# Fitting a minibinder to the helical face of a FilR1 middle domain

How does a small protein grip a surface on which greasy side chains sit among charges of both signs? The site considered here is mostly helical, with leucine, isoleucine and aromatic rings interspersed with arginine, lysine and carboxylates. Covering the nonpolar groups displaces water favorably, but burying a charge without a partner has a cost.

The target is a methanogenesis regulatory protein FilR1 middle domain-containing protein from Methanosarcinales, and the sequence may represent just one domain. The binder has 79 residues. All structures here are computer models, and every effect on binding is predicted from them rather than measured.

Target sequence: MIPEINSYNGIKDELKFFTTSGVRVKLLISLNKGRMTIDQLRSEFGYRTSTILPVLAELKSKGLISYEDRCYGMTPFGRIISSKLTDFIEALSMFKTQEQFWKNHETHVIPELFFRNIGSLVRSQVVEASPADLFEVHRHFLKLIEECKVINGVSPFLHPELPDMFRMFAEHETAIRLVVTSPVLELMRERHGGVLKRFKAMPNFSMRVIEEDVGIAFTVTENILSLGFFRPDGTYDYNTDLVSDDPAAIEWGNALFEYYWHRSADVTLPDTD

Starting binder: GKAEDIDKLFKLAFELYEAIRKDPEKAEKILDELEKILKEMGLDEFLKYVEELRKEIRRGSHSYSERIILRFISALSRV

The binder's first helix lies against target L113, F114, E258, Y259 and H262, its third approaches target R79, and its fourth runs from target E90 and N117 to E258. Mutations always refer to the binder. Each trial is compared with the current lead, meaning the best design so far, which is initially the starting binder.

## The binder's loops

Trial 1. If you make S61K in this binder, predicted binding to the target goes down. Position 61 lies in the loop before the fourth helix, and neither serine nor lysine touches the target consistently, so the contacts do not explain the drop. The starting binder remains the current lead.

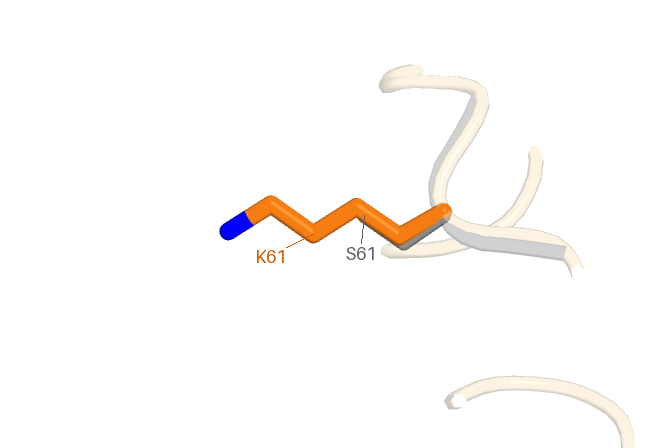
S61K, with the old binder laid onto the new pose, the old side chain in gray and the new one in orange; target residues, blue in these close-ups, are too distant to appear here. Here and below, any dashes link polar atoms that lie close in one sampled model; some don't hold up in repeat predictions, and the text doesn't count them.

Trial 2. In the R21P/S61N variant, predicted recognition of the target is improved over the current lead. Binder R21, in the loop after the first helix, rests against target R116 and puts its positive charge near both that residue and K84. Proline withdraws from this contact and plausibly relieves the repulsion. Meanwhile, the new N61 reaches target I80, and binder S63 settles against target K84. Either mutation could be responsible, and both are carried forward.

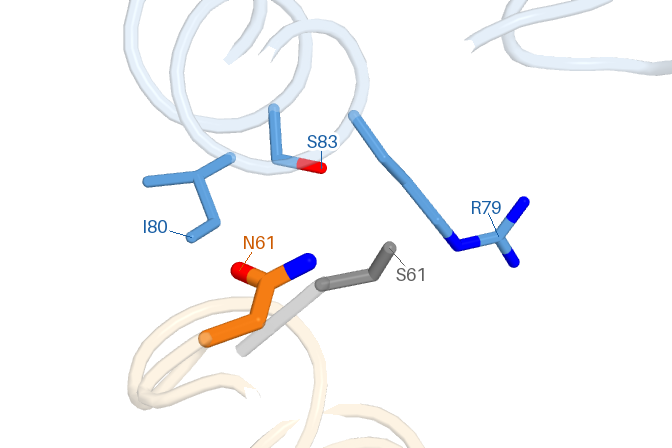
S61N, shown with target R79, I80 and S83.

## The first and fourth helices and their neighbors

Trial 3. Given F10Y/R71Q/S74G, the model would expect binding that is greatly diminished. On the first helix, tyrosine keeps the contacts of F10 with target E258 and H262. On the fourth, R71 and S74 both lean on target E251, and S74 hydrogen-bonds to target N254, whereas glutamine and glycine only graze these partners. Hydrogen bonds from binder S63 to target D87 and from binder E66 to target N117 also disappear.

A loosened fourth helix is a reasonable interpretation, especially as glycine tends to destabilize helices, but no single mutation can be blamed. The current lead stands.

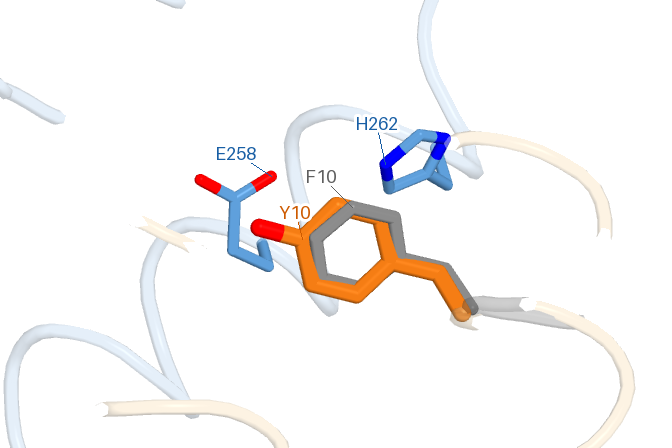
F10Y, shown with target E258 and H262.

Trial 4. With L70I, the modelled complex seems more tightly bound. Leucine at this fourth-helix position touches target L113, F114 and N117. Isoleucine keeps N117 but trades the other two for E251 and W252. The side chains are equal in size and similarly greasy, so the gain probably comes from shape: branching closer to the backbone may fit better beside the tryptophan. L70I joins the current lead.

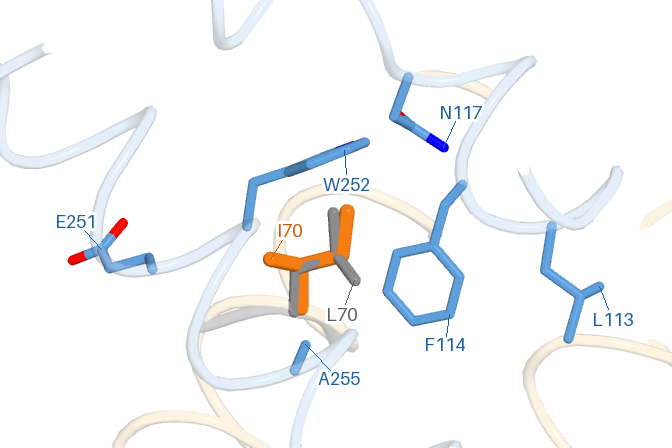
L70I, shown with target L113, F114, N117, E251, W252 and A255.

Trial 5. If you make Y17L/R59I/Y64M, computed binding goes up. Binder Y17, on the first helix, touches target L113 and F114 and hydrogen-bonds to N117 and the L113 backbone. Leucine retains only the nonpolar contact with L113 and adds a backbone hydrogen bond with target R116.

On the third helix, R59 holds a positive charge near target R79, while isoleucine nestles against P76 and R79. On the fourth, Y64 gives up its packing and hydrogen bond with R79, leaving a methionine that just brushes R79 and S83. Binder S63 also leaves target K84. Exchanging repulsion for nonpolar contact at position 59 is an attractive explanation, though it is not tested alone. All three mutations enter the current lead.

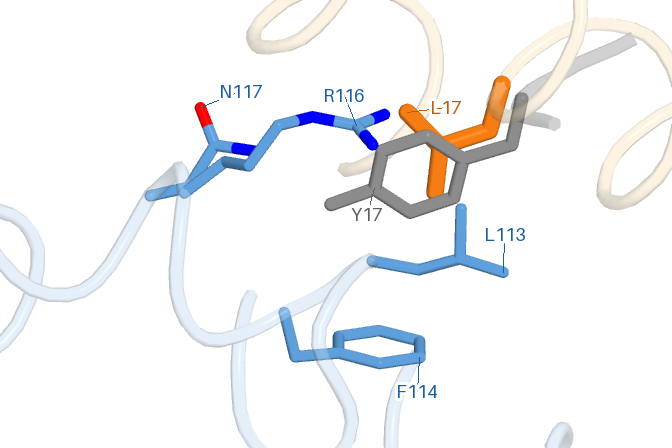
Y17L, shown with target L113, F114, R116 and N117.

## Around target R79, L113 and R116

Trial 6. In the E18M/E56K/E66D variant, predicted recognition is poorer than in the current lead. Methionine at 18 still touches target L113, and aspartate at 66 preserves the salt bridge to target R116 and the hydrogen bond to N117. The sharpest change is on the third helix, where reversing the charge of E56 removes its salt bridge to target R79.

That loss is a likely contributor, although other contacts shift too: binder F14 leaves target F114, while binder P21 and I70 pick up target R116 and A255, respectively. The mutations are dropped.

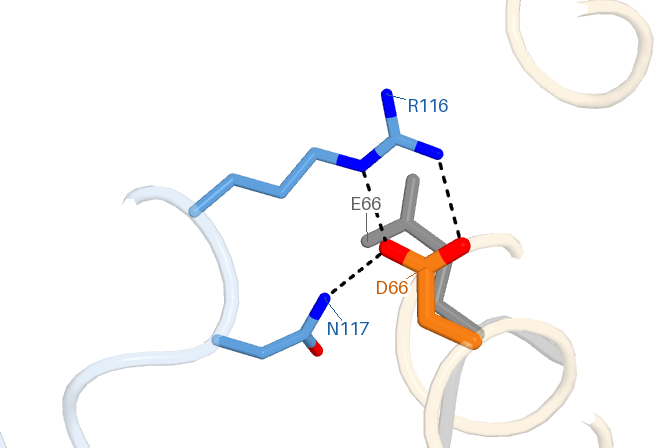
E66D, shown with target R116 and N117.

Trial 7. Given L17I, the model would expect binding that is essentially unaltered. Isoleucine still meets target L113, but the backbone hydrogen bond with R116 is gone. Binder F14, E18 and I70 lose contact with target F114, L113 and W252, respectively, while binder E56 and E66 gain packing against R79 and L113. The position appears to accept either aliphatic shape, with some resettling around it. The current lead keeps leucine.

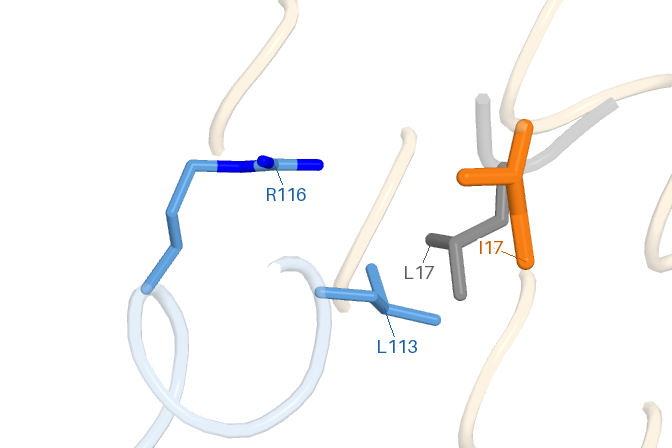
L17I, shown with target L113 and R116.

Trial 8. With E18V/E56Q/N61D, the modelled complex seems more loosely bound. The shorter valine no longer reaches target L113, and neutral glutamine cannot preserve the salt bridge to R79. Binder N61, which in the current lead touches target I80 and hydrogen-bonds to S83, becomes an aspartate that pairs with K84 instead.

Binder F14, L17 and I59 lose their links to target F114, R116 and P76, while binder E66 and I70 gain L113 and A255. A new salt bridge thus need not pay for losses elsewhere. This trial again points toward E56, but both of its replacements come with a mutation at 18, so the case is unproven. The current lead is unchanged.

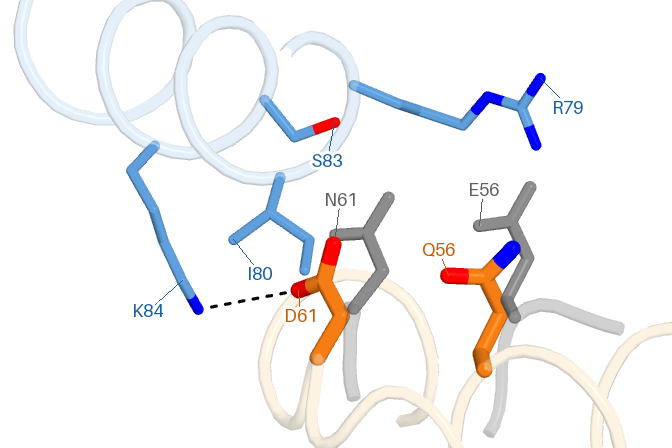
N61D and E56Q, shown with target R79, I80, S83 and K84.

## The second helix and the length of the fourth

Trial 9. If you make M41L, predicted binding stays put. Neither residue at this second-helix position engages the target, which fits the neutral result of swapping one nonpolar side chain for another. The current lead keeps methionine.

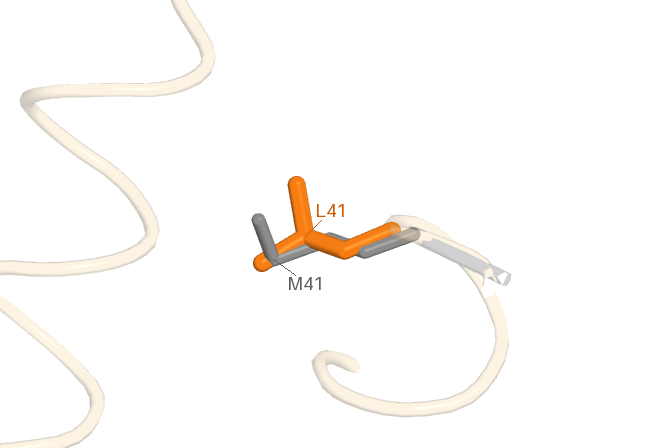
M41L, with no target residue near enough to be drawn.

Trial 10. In the N61K/I70E/R71A variant, predicted recognition is far poorer than in the current lead. Lysine at 61 abandons target I80 and S83 for contact with R79 and a hydrogen bond to N32. Glutamate at 70 lies against target W252 and A255, and alanine at 71 hardly reaches E251. The binder E56 salt bridge, the I59 contact with P76 and the E66 hydrogen bond to N117 all vanish, although binder L17 and P21 gain target F114 and R116.

Placing a carboxylate in a partly nonpolar spot near target E251, while deleting the neighboring positive charge, is probably costly. Lysine at 61 also fares worse on its own in trial 1, so there are several suspects. None of these mutations is kept.

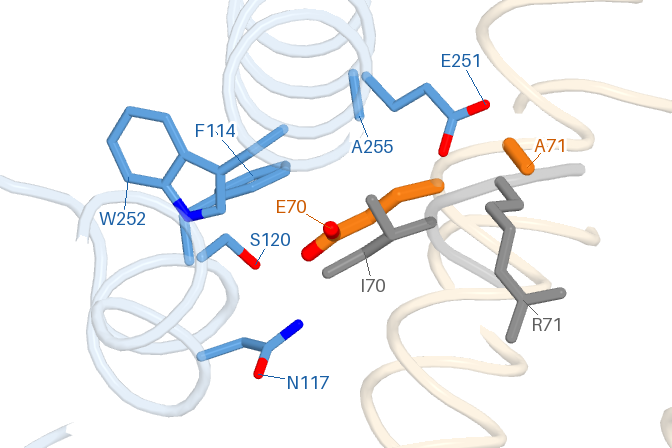
I70E and R71A, shown with target F114, N117, S120, E251, W252 and A255.

Trial 11. Given H62T/M64E/R67K, the model would expect binding that is about the same. All three sit early in the fourth helix. Threonine hydrogen-bonds to target K84, where histidine has no lasting partner, and glutamate at 64 stays as marginal to R79 and S83 as methionine is. Binder R67 forms salt bridges with target D87 and E90, but lysine, with its more compact charged tip, holds only D87. The changes may offset one another or simply be minor, and the current lead stays.

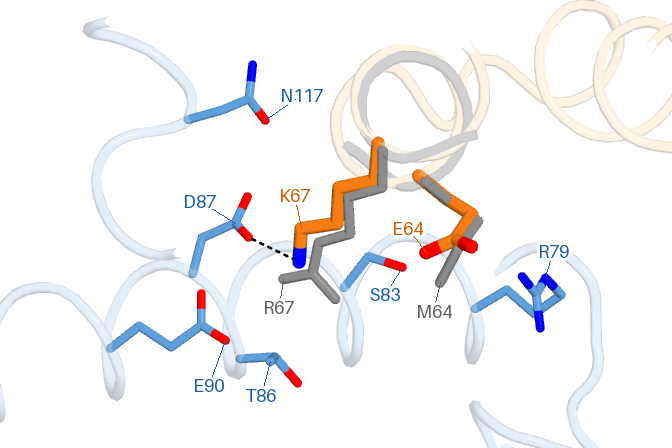
R67K and M64E, shown with target R79, S83, T86, D87, E90 and N117.

Trial 12. With S77R, the modelled complex seems just as tightly bound. Near the end of the fourth helix, arginine keeps serine's contact with target E258 and also lies along N254, hydrogen-bonding to it. Ordering a long, well-hydrated side chain may cost as much as those contacts return. Serine is retained.

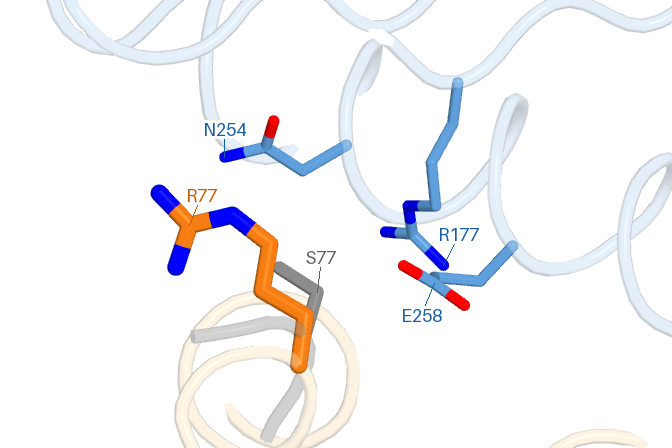
S77R, shown with target R177, N254 and E258.

## The binder's outer surface and polar contacts

Trial 13. If you make K2R/M64E/R67K, computed binding holds level. Position 2, at the start of the first helix, stays clear of the target with either residue. Glutamate at 64 only skims target S83, and lysine at 67 again keeps D87 while releasing E90. With no mutation at 62 to compensate, this suggests that the E90 bridge is dispensable. The current lead is retained.

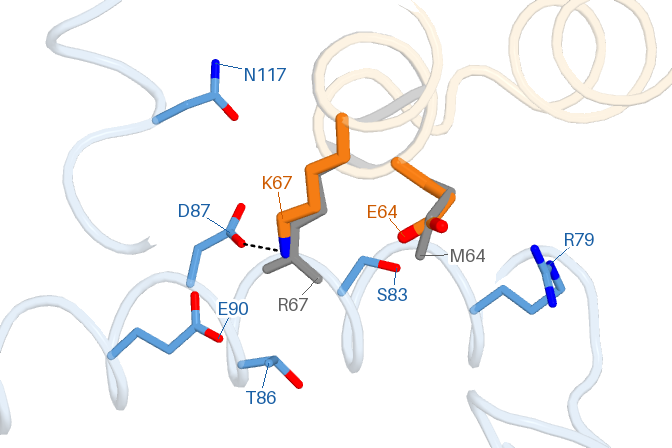
R67K and M64E, shown with target R79, S83, T86, D87, E90 and N117.

Trial 14. In the K8R/L9Q variant, predicted recognition is about equal to that of the current lead. These first-helix positions make no persistent target contact before or after mutation, so even the change from greasy to polar at 9 has little to act on at the interface. Neither is adopted.

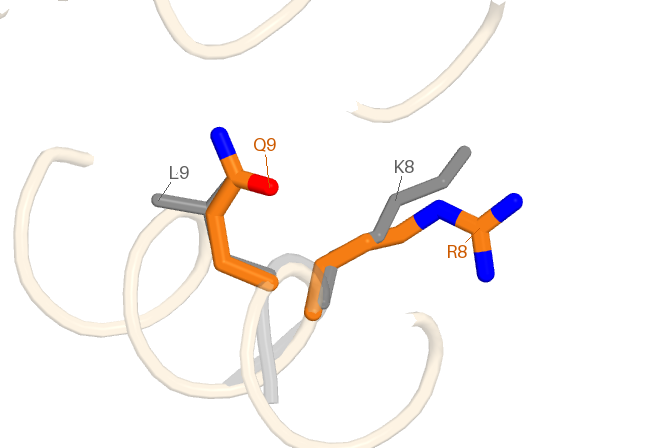
K8R and L9Q, with no target residue near enough to be drawn.

Trial 15. Given E66W, the model would expect binding that is largely unchanged. The salt bridge to target R116 and the hydrogen bond to N117 give way to an indole resting against R116. Binder I70 shifts from target N117 and W252 toward F114 and A255, and binder L17 leaves L113. Aromatic rings can associate favorably with arginine, which may make up for the lost polar bonds. The current lead keeps glutamate.

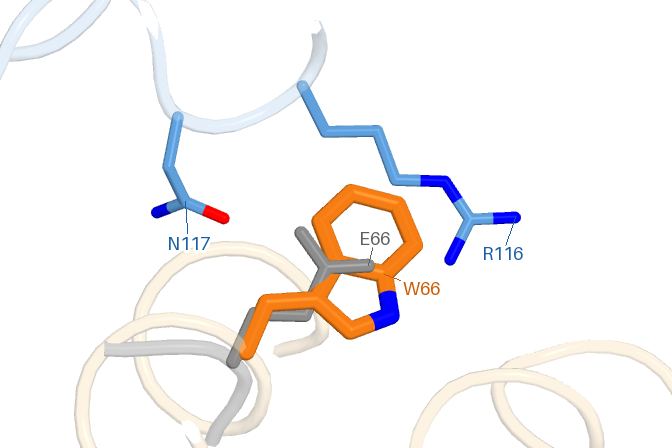
E66W, shown with target R116 and N117.

Trial 16. With E45H/R67K, the modelled complex seems about as tightly bound as before. Position 45, on the third helix, is out of contact with either side chain. Lysine at 67 once more pairs with target D87 alone, supporting the inference that this is sufficient. The current lead stands.

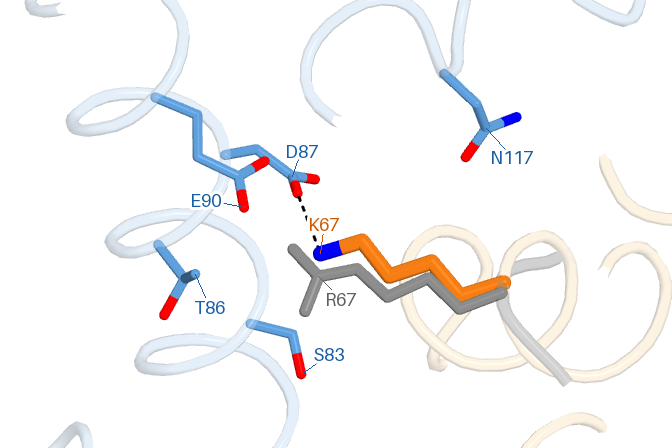
R67K, shown with target S83, T86, D87, E90 and N117.

## What this target wants from a binder

The best design is the one from trial 5, carrying Y17L/R21P/R59I/S61N/Y64M/L70I. It is predicted to bind far better than the starting binder, and its interface is modelled with confidence.

Final binder: GKAEDIDKLFKLAFELLEAIPKDPEKAEKILDELEKILKEMGLDEFLKYVEELRKEIRIGNHSMSERIIIRFISALSRV

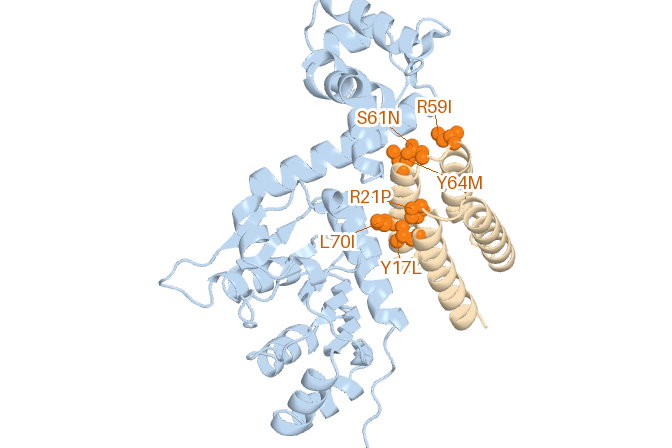
The whole final complex, with the target in pale blue, the binder in pale orange and the side chains that differ from the start as orange spheres.

The predictions favor a nonpolar center of well-fitted side chains. The clearest case is isoleucine at binder position 70, beside target N117, E251 and W252. Leucine or isoleucine serves at 17 against target L113, and the favored design sets I59 against target P76 and R79. Binder F10, F14 and I73 cover the region around target E258, although none is tested individually.

Around that center, the predictions favor keeping binder E56 opposite target R79, E18 against L113, a neutral N61 by I80 and S83, and R71 and S74 along E251 and N254. Most of this evidence comes from combined mutations. There is more freedom at 67, where arginine or lysine pairs with target D87, and at 66, where glutamate or tryptophan meets R116. Extra contacts from 77 and the mutations tried away from the interface bring no predicted gain.

The modelled results argue against lysine at 61. Less directly, they discourage arginine at 21 or 59 near the target's own positive charges, a carboxylate at 70, and shortening the side chains at 71 and 74.